# Shaping a nanobody against a bacterial CHP02436-containing protein

A tyrosine stands out at the binding site of this target, a bacterial CHP02436-containing protein. It projects from a helix, offering both an aromatic ring and a hydroxyl group amid largely nonpolar neighbours.

Target sequence: MNEQEFKDRTKKLALRVIRLVGKLPNNYIAEVIGKQLLRSATSVGANYRAACRGKSTADLIAKLGIVLEEADECLYWMEILIEAELVAAEKLKSLMSETNEIVAMIVASIKTLRTKTKPQPKI

The starting binder is a nanobody of 116 residues: EVQLVESGGGLVQPGRSLTLSCAASGFEIASNSLGWYRQAPGKQRELVAAILIFKISIADSVKGRFTISRDNAKNSIYLQMNSLRPEDTALYYCAAWRYRSGKIYWGQGTQVTVSS

Structure prediction before any mutation:
Amino acid sequence: MNEQEFKDRTKKLALRVIRLVGKLPNNYIAEVIGKQLLRSATSVGANYRAACRGKSTADLIAKLGIVLEEADECLYWMEILIEAELVAAEKLKSLMSETNEIVAMIVASIKTLRTKTKPQPKI
Amino acid sequence: EVQLVESGGGLVQPGRSLTLSCAASGFEIASNSLGWYRQAPGKQRELVAAILIFKISIADSVKGRFTISRDNAKNSIYLQMNSLRPEDTALYYCAAWRYRSGKIYWGQGTQVTVSS
């Protein structure tokens, strides 16, 4: 996967969340939670684009940390939607799985950039 | 079994070039984050170059001299080291962070010595 492919993948996540939020029940609780989810999901891709413009390793780590926070926050709001019985769990399964993969990829990238001590090899 | 095997190290004169190879087995590198690290005697290990899942990153100290590449067909990554300097002398390690398992794997290292 390259930089452009991940830009596209995070944009697609935002678009899927936009469609989800548009289908939420018409009540105040769903509206408040939906706004939070929409903000965080659209911020994932926006902050990733900013990370791509980073000049140093330290800057890249810091900006990927923001992307991670936004992606993890998406998971939190989706969990809230399920546990508040505003969206059925099966309707969010695929979207949460994709978001978890994005989180895992960002975590692996940050760990690669931050590794300062070699762990003992396990052979 | 997951393995990373580095090769291509050696003794070279300043200004010369080397290419390091890291061959992976037991997993596919295309979907994972990999990096080259180096450790000189008495110094902390540092990241030299990384192929993140979605981005290449090169350490400032070697930018413009070193490049990293990936060959998915050979399941390998490479570090091209140009204009080598004595301060590049170090043990060079390949490592992989497998994002789905969360586990890190290290190679055994290959020595690069830059000396007159």

Every structure and every effect on binding described here is computed rather than measured. Residues are numbered sequentially along each chain, without an antibody numbering scheme.

That tyrosine, the target's Y48, meets the binder's CDR2 loop, while CDR1, CDR3 and several framework residues lie along the target's helix from E101 to L113 and the loop beyond it. Each mutant is made from, and compared with, the best design so far, called the parent.

## F54L

F54L in CDR2: keep or toss, binding-wise?

Prediction: Toss; binding worsens.

The binder's F54 nestles among the target's F6, Y48, L64, M105, I106 and S109, and its backbone hydrogen-bonds to the target's E3 and Y48. The leucine mutant cannot be placed reliably on the target. Leucine is also hydrophobic, so the pocket may need the broad, flat shape of a ring.

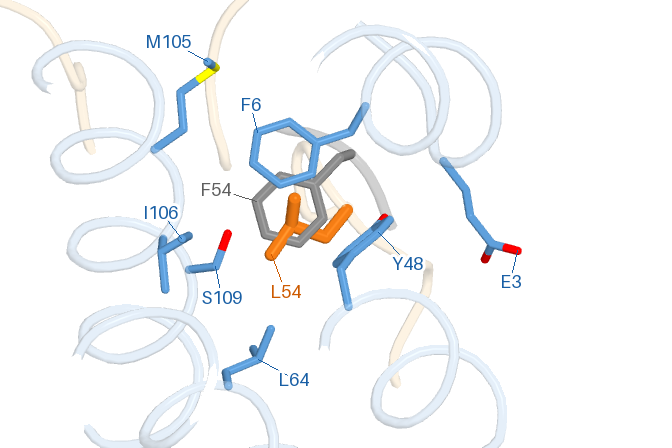
F54L, with the old side chain in gray, the new one in orange, and target residues including F6, Y48 and L64 in blue. The close-ups each come from a single predicted structure, whose polar contacts are dashed; some don't hold up in repeat predictions, and the text doesn't count them.

## F54S and R100Q

Does binding survive F54S in CDR2 plus R100Q in CDR3 intact?

Prediction: No, it weakens, and the parent stays.

Serine removes the ring from the pocket, while glutamine removes the charge behind the binder's R100 salt bridge to the target's E101. No dependable binding arrangement emerges. Either loss could matter, and this mutant cannot separate them.

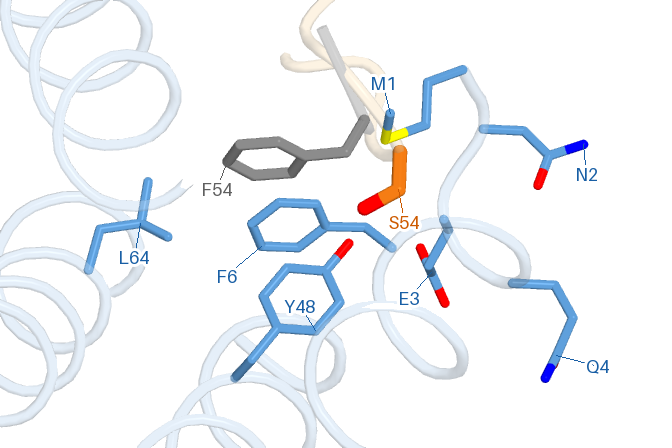
F54S, with the mutant laid onto the parent's pose, near target residues including E3, F6, Y48 and L64.

## S33V

Is S33V in CDR1 something I'd regret ordering?

Prediction: Probably; binding gets worse, so serine stays.

The binder's S33 rests against the target's A108 and hydrogen-bonds to its T112. Valine has no hydroxyl and adds a branch close to the target helix. That may make it a poor fit, though the mutant's position is too uncertain to show new contacts.

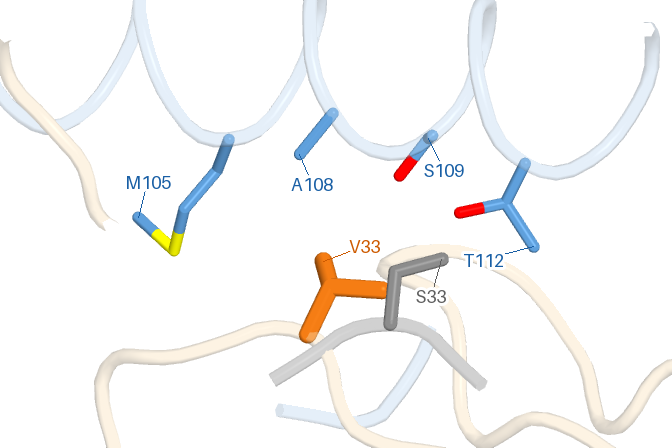
S33V beside target residues M105, A108, S109 and T112.

## W97V

Does the CDR3 mutant W97V lose affinity for the target?

Prediction: No, it gains affinity and becomes the parent.

Tryptophan lies against the target's A108, K111 and T112 and hydrogen-bonds to its T115. Valine gives up that bond but touches the same helix residues. Elsewhere, the backbone of the binder's G102 gains a hydrogen bond to the target's K111, and the binder's I53 leaves the target's M1. The smaller side chain may let CDR3 settle more comfortably against the helix.

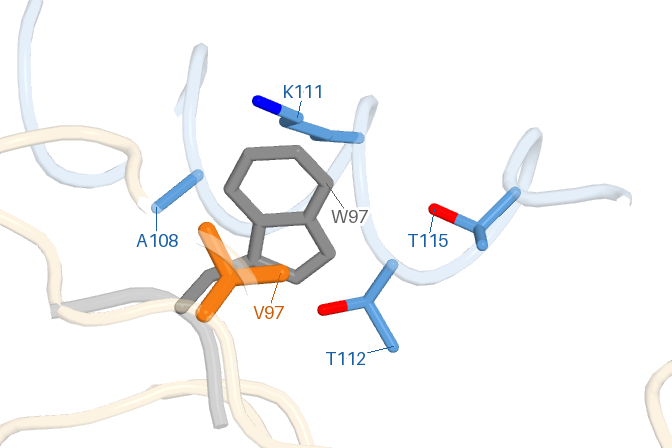
W97V beside target residues A108, K111, T112 and T115.

## I53P

Is I53P in CDR2 a gain, a loss or neutral for binding?

Prediction: A large gain, and proline is carried forward.

Both isoleucine and proline touch the target's M105, so the local contact explains little. The differences appear farther away: the binder's S57 hydrogen-bonds to the target's T57, and the binder's I104 meets the target's K111. Proline restricts backbone rotation and plausibly holds CDR2 in a shape that presents the neighbouring F54 well.

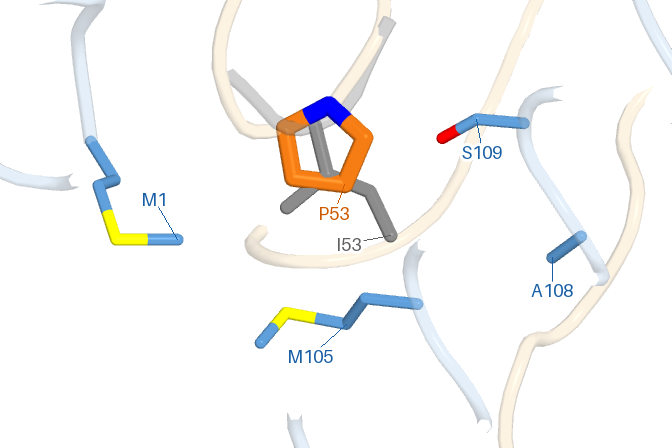
I53P beside target residues M1, M105, A108 and S109.

## S31T and F54W

S31T in CDR1 with F54W in CDR2: keep or toss?

Prediction: Toss; binding worsens greatly.

The binder's S31 only grazes the target's M105, and threonine finds no lasting partner. Tryptophan at 54 still reaches the target's F6, Y48 and L64 and forms hydrogen bonds to its E3 and S109, but loses M105, I106 and the backbone bond to Y48. The binder's K55 and S57 also lose contacts. The larger ring may displace CDR2, although S31T could contribute.

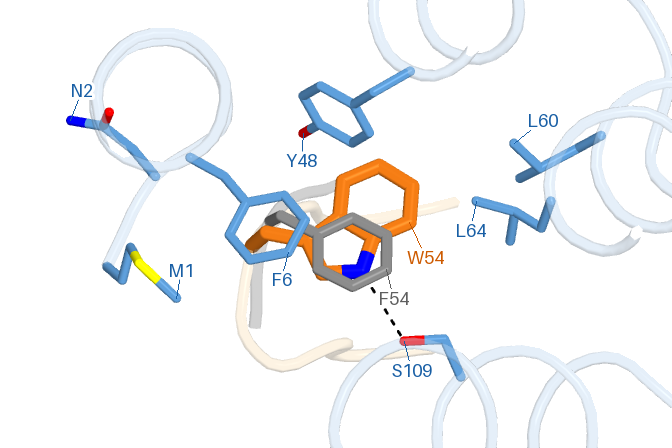
F54W among target residues including F6, Y48, L64 and S109.

## S57H

Does binding survive S57H in CDR2 intact?

Prediction: Yes, and it improves, making this mutant the parent.

Histidine preserves serine's hydrogen bond to the target's T57 and also leans against the target's T57, L60 and L113. The binder's K55 slips away from the target's C52. The benefit probably comes from covering a nonpolar patch that serine is too small to reach.

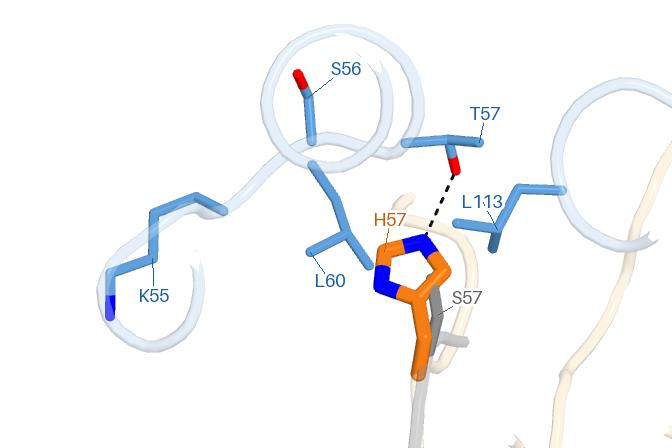
S57H beside target residues including T57, L60 and L113.

## S33T

Would I regret ordering S33T in CDR1?

Prediction: Very likely; binding gets much worse, and the replacement is dropped.

Threonine keeps the hydrogen bond to the target's T112, adds one to the backbone of its A108, and presses against its S109 and T112. Yet the binder's F54 loses its bond to the target's Y48 and its contact with the target's M105. The extra methyl group may wedge the partners out of alignment, adding local contacts at the pocket's expense.

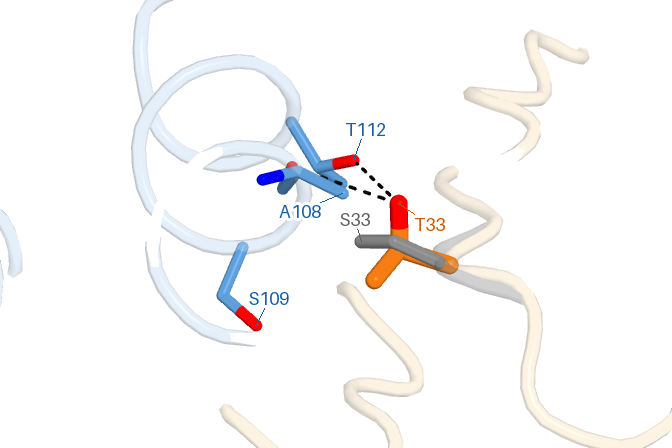
S33T beside target residues A108, S109 and T112.

## F54W

Does a mutant carrying only F54W lose affinity?

Prediction: Yes, a great deal is lost, so phenylalanine stays.

Tryptophan again touches the target's F6, Y48 and L64 and hydrogen-bonds to its S109, while giving up M105, I106 and the backbone bond to Y48. This replacement is therefore harmful without S31T. The double ring seems to fit the pocket less well than a single one.

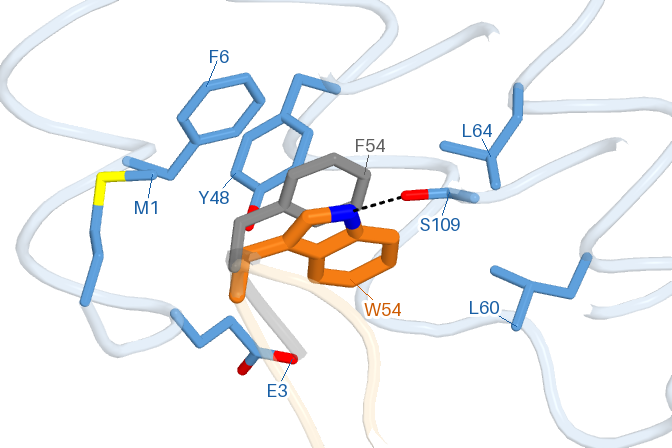
F54W among target residues including E3, F6, Y48 and S109.

## L52I and F54W

Which label suits the CDR2 pair L52I and F54W: gain, loss or neutral?

Prediction: A large loss of binding; neither replacement is kept.

The binder's L52 spans the target's S109, T112 and L113, whereas isoleucine, branching nearer the backbone, reaches only S109. Tryptophan retains the target's M105 and I106 this time, so their loss cannot be the whole explanation for F54W. The bond to the target's Y48 is still missing, and the separate cost of L52I is unknown.

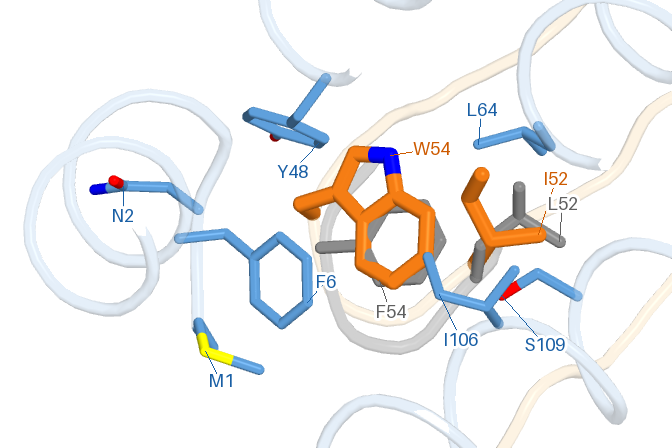
F54W and L52I among target residues including F6, Y48, I106 and S109.

## P53V

P53V in CDR2: keep or toss?

Prediction: Toss; binding worsens.

Valine touches the target's M105 just as proline does, and even adds a backbone hydrogen bond to the target's S109. The contacts do not account for the decline. That both valine and isoleucine trail proline supports the idea that backbone shape matters here.

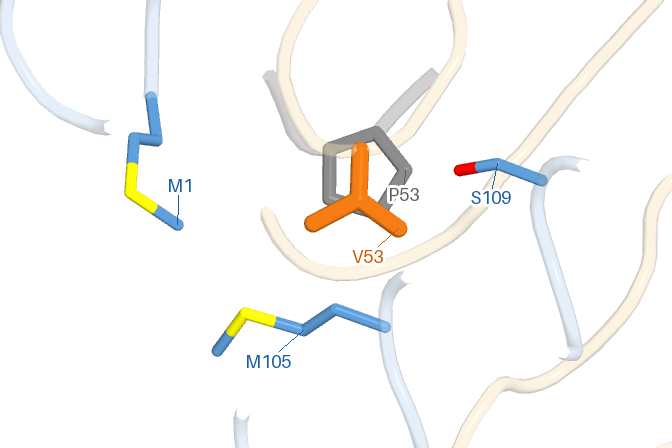
P53V beside target residues M1, M105 and S109.

## K55M and I104R

Does binding survive K55M in CDR2 together with I104R in CDR3?

Prediction: Yes, and it improves; both replacements enter the parent.

Methionine forfeits lysine's salt bridge to the target's E3, but stays against the target's E3 and L60 and adds its Y48 and C52. A flexible, nonpolar chain plausibly suits this rim of the pocket. Arginine at 104 keeps isoleucine's contact with the target's K111 and hydrogen-bonds to that residue's backbone, while leaving the target's T115. The binder's S33 also gains a bond to the target's A108 backbone. Neither replacement can be credited alone.

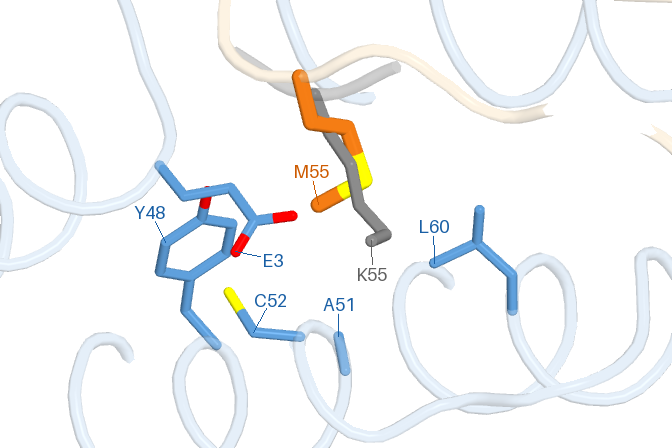
K55M beside target residues E3, Y48, A51, C52 and L60.

## R104Q

Is R104Q in CDR3 an order I'd regret?

Prediction: Not really; binding is about the same, and the parent keeps arginine.

Glutamine still lies against the target's K111 but lacks the hydrogen bond to its backbone. Neither that bond nor the positive charge at binder position 104 appears essential.

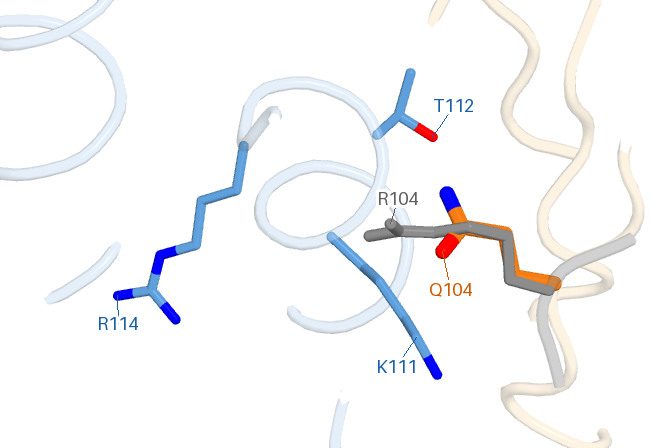
R104Q beside target residues K111, T112 and R114.

## G102S

Does the CDR3 mutant G102S lose affinity?

Prediction: No, affinity is roughly preserved, and the parent stays.

Glycine and serine both hydrogen-bond to the target's K111 through their backbone, which may be why a small side chain makes little difference. Elsewhere, the binder's Y37 regains contact with the target's T115, while the binder's S33 loses its bond to the target's A108.

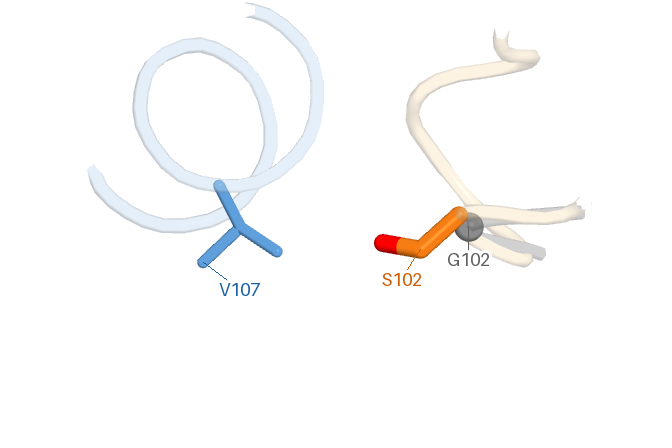
G102S beside target residue V107.

## F54T

Does F54T in CDR2 count as a gain, a loss or neutral?

Prediction: A large loss of binding, so it is discarded.

Threonine still touches the target's F6, Y48 and I106 and keeps the backbone bond to Y48. It no longer reaches the target's L64, M105 or S109, and the backbone bond to the target's E3 disappears. So short a side chain probably leaves the pocket partly empty.

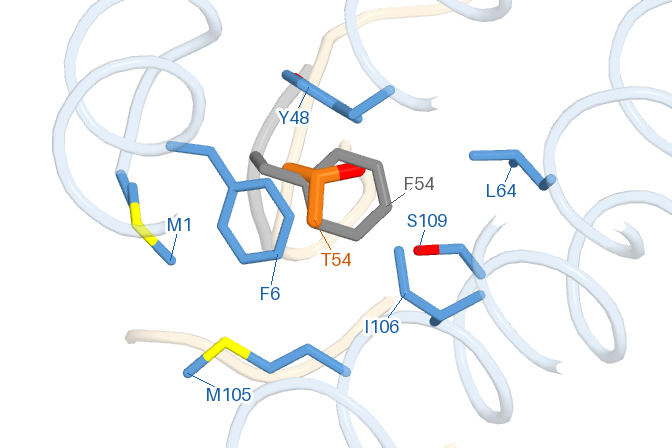
F54T among target residues including F6, Y48, L64 and I106.

## H57V

H57V in CDR2: keep or toss?

Prediction: Either, as binding is essentially unaffected. Histidine remains in the parent.

Valine loses the target's T57, hydrogen bond included, yet still covers its L60 and L113. This suggests that nonpolar coverage is what histidine offers over serine. The binder's F54 also loses its bond to the target's Y48, so that bond alone is unlikely to explain the declines in other mutants.

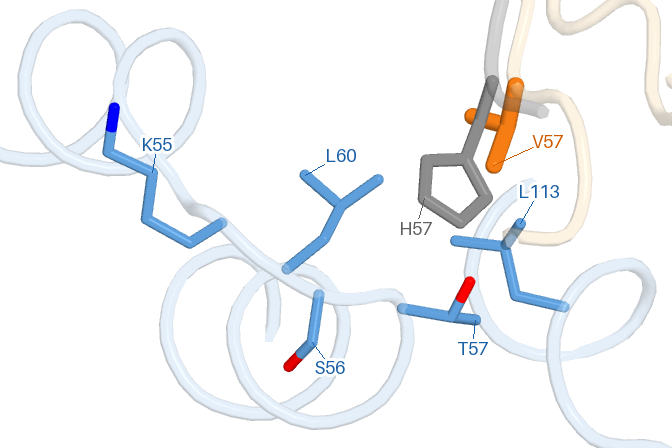
H57V beside target residues including T57, L60 and L113.

## S33Y

Does binding come through S33Y in CDR1 intact?

Prediction: No, it weakens, and serine is retained.

Tyrosine spreads over the target's M105, A108, S109 and T112 but loses serine's hydrogen bonds. The binder's F54 loses the target's M105 and the bond to Y48, and the binder's Y99 leaves the target's A104. Valine, threonine and tyrosine all fare worse than serine, suggesting a tight space, although the penalty does not simply follow size.

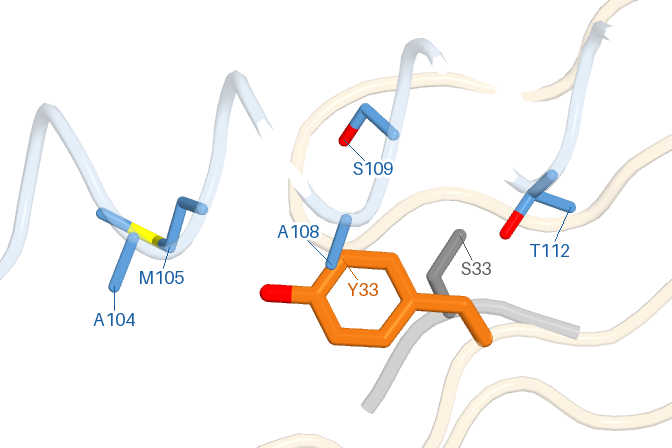
S33Y beside target residues A104, M105, A108, S109 and T112.

## The resulting design

The best design carries I53P, K55M, S57H, W97V and I104R. It is predicted to bind far better than the starting nanobody, and its interface is modelled with confidence.

Final sequence: EVQLVESGGGLVQPGRSLTLSCAASGFEIASNSLGWYRQAPGKQRELVAAILPFMIHIADSVKGRFTISRDNAKNSIYLQMNSLRPEDTALYYCAAVRYRSGKRYWGQGTQVTVSS

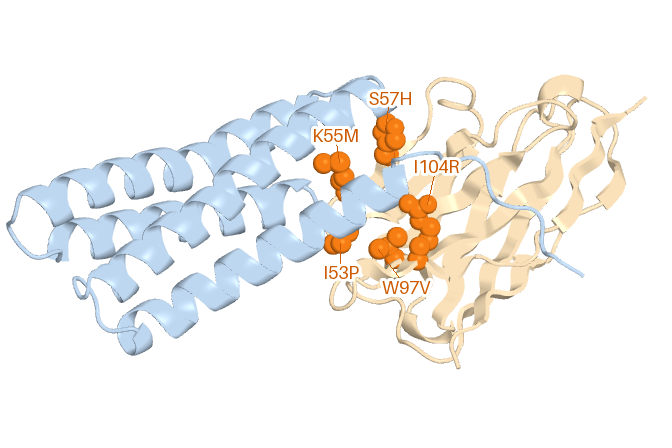
The whole final complex, with the target in pale blue, the binder in pale orange, and side chains that differ from the start as orange spheres.

## What this target wants from a binder

The predictions favor an interface built around CDR2, with phenylalanine at binder position 54 filling the pocket lined by the target's F6, Y48, L64 and I106. They favor proline at binder position 53, probably for loop shape, and histidine or valine at 57 to cover the target's L60 and L113. The binder's M55 suits the pocket rim, though its benefit is seen only alongside I104R.

Along the target helix, the predictions prefer a small serine at binder position 33 and valine over tryptophan at 97. Binder position 102 accepts glycine or serine, and 104 accepts arginine or glutamine. The binder's L52 and the salt bridge from its R100 to the target's E101 persist, but neither is tested alone.

The replacements to avoid, by these predictions, are smaller or larger side chains at binder position 54, added bulk at 33, and branched side chains in place of proline at 53, even when they offer an extra hydrogen bond.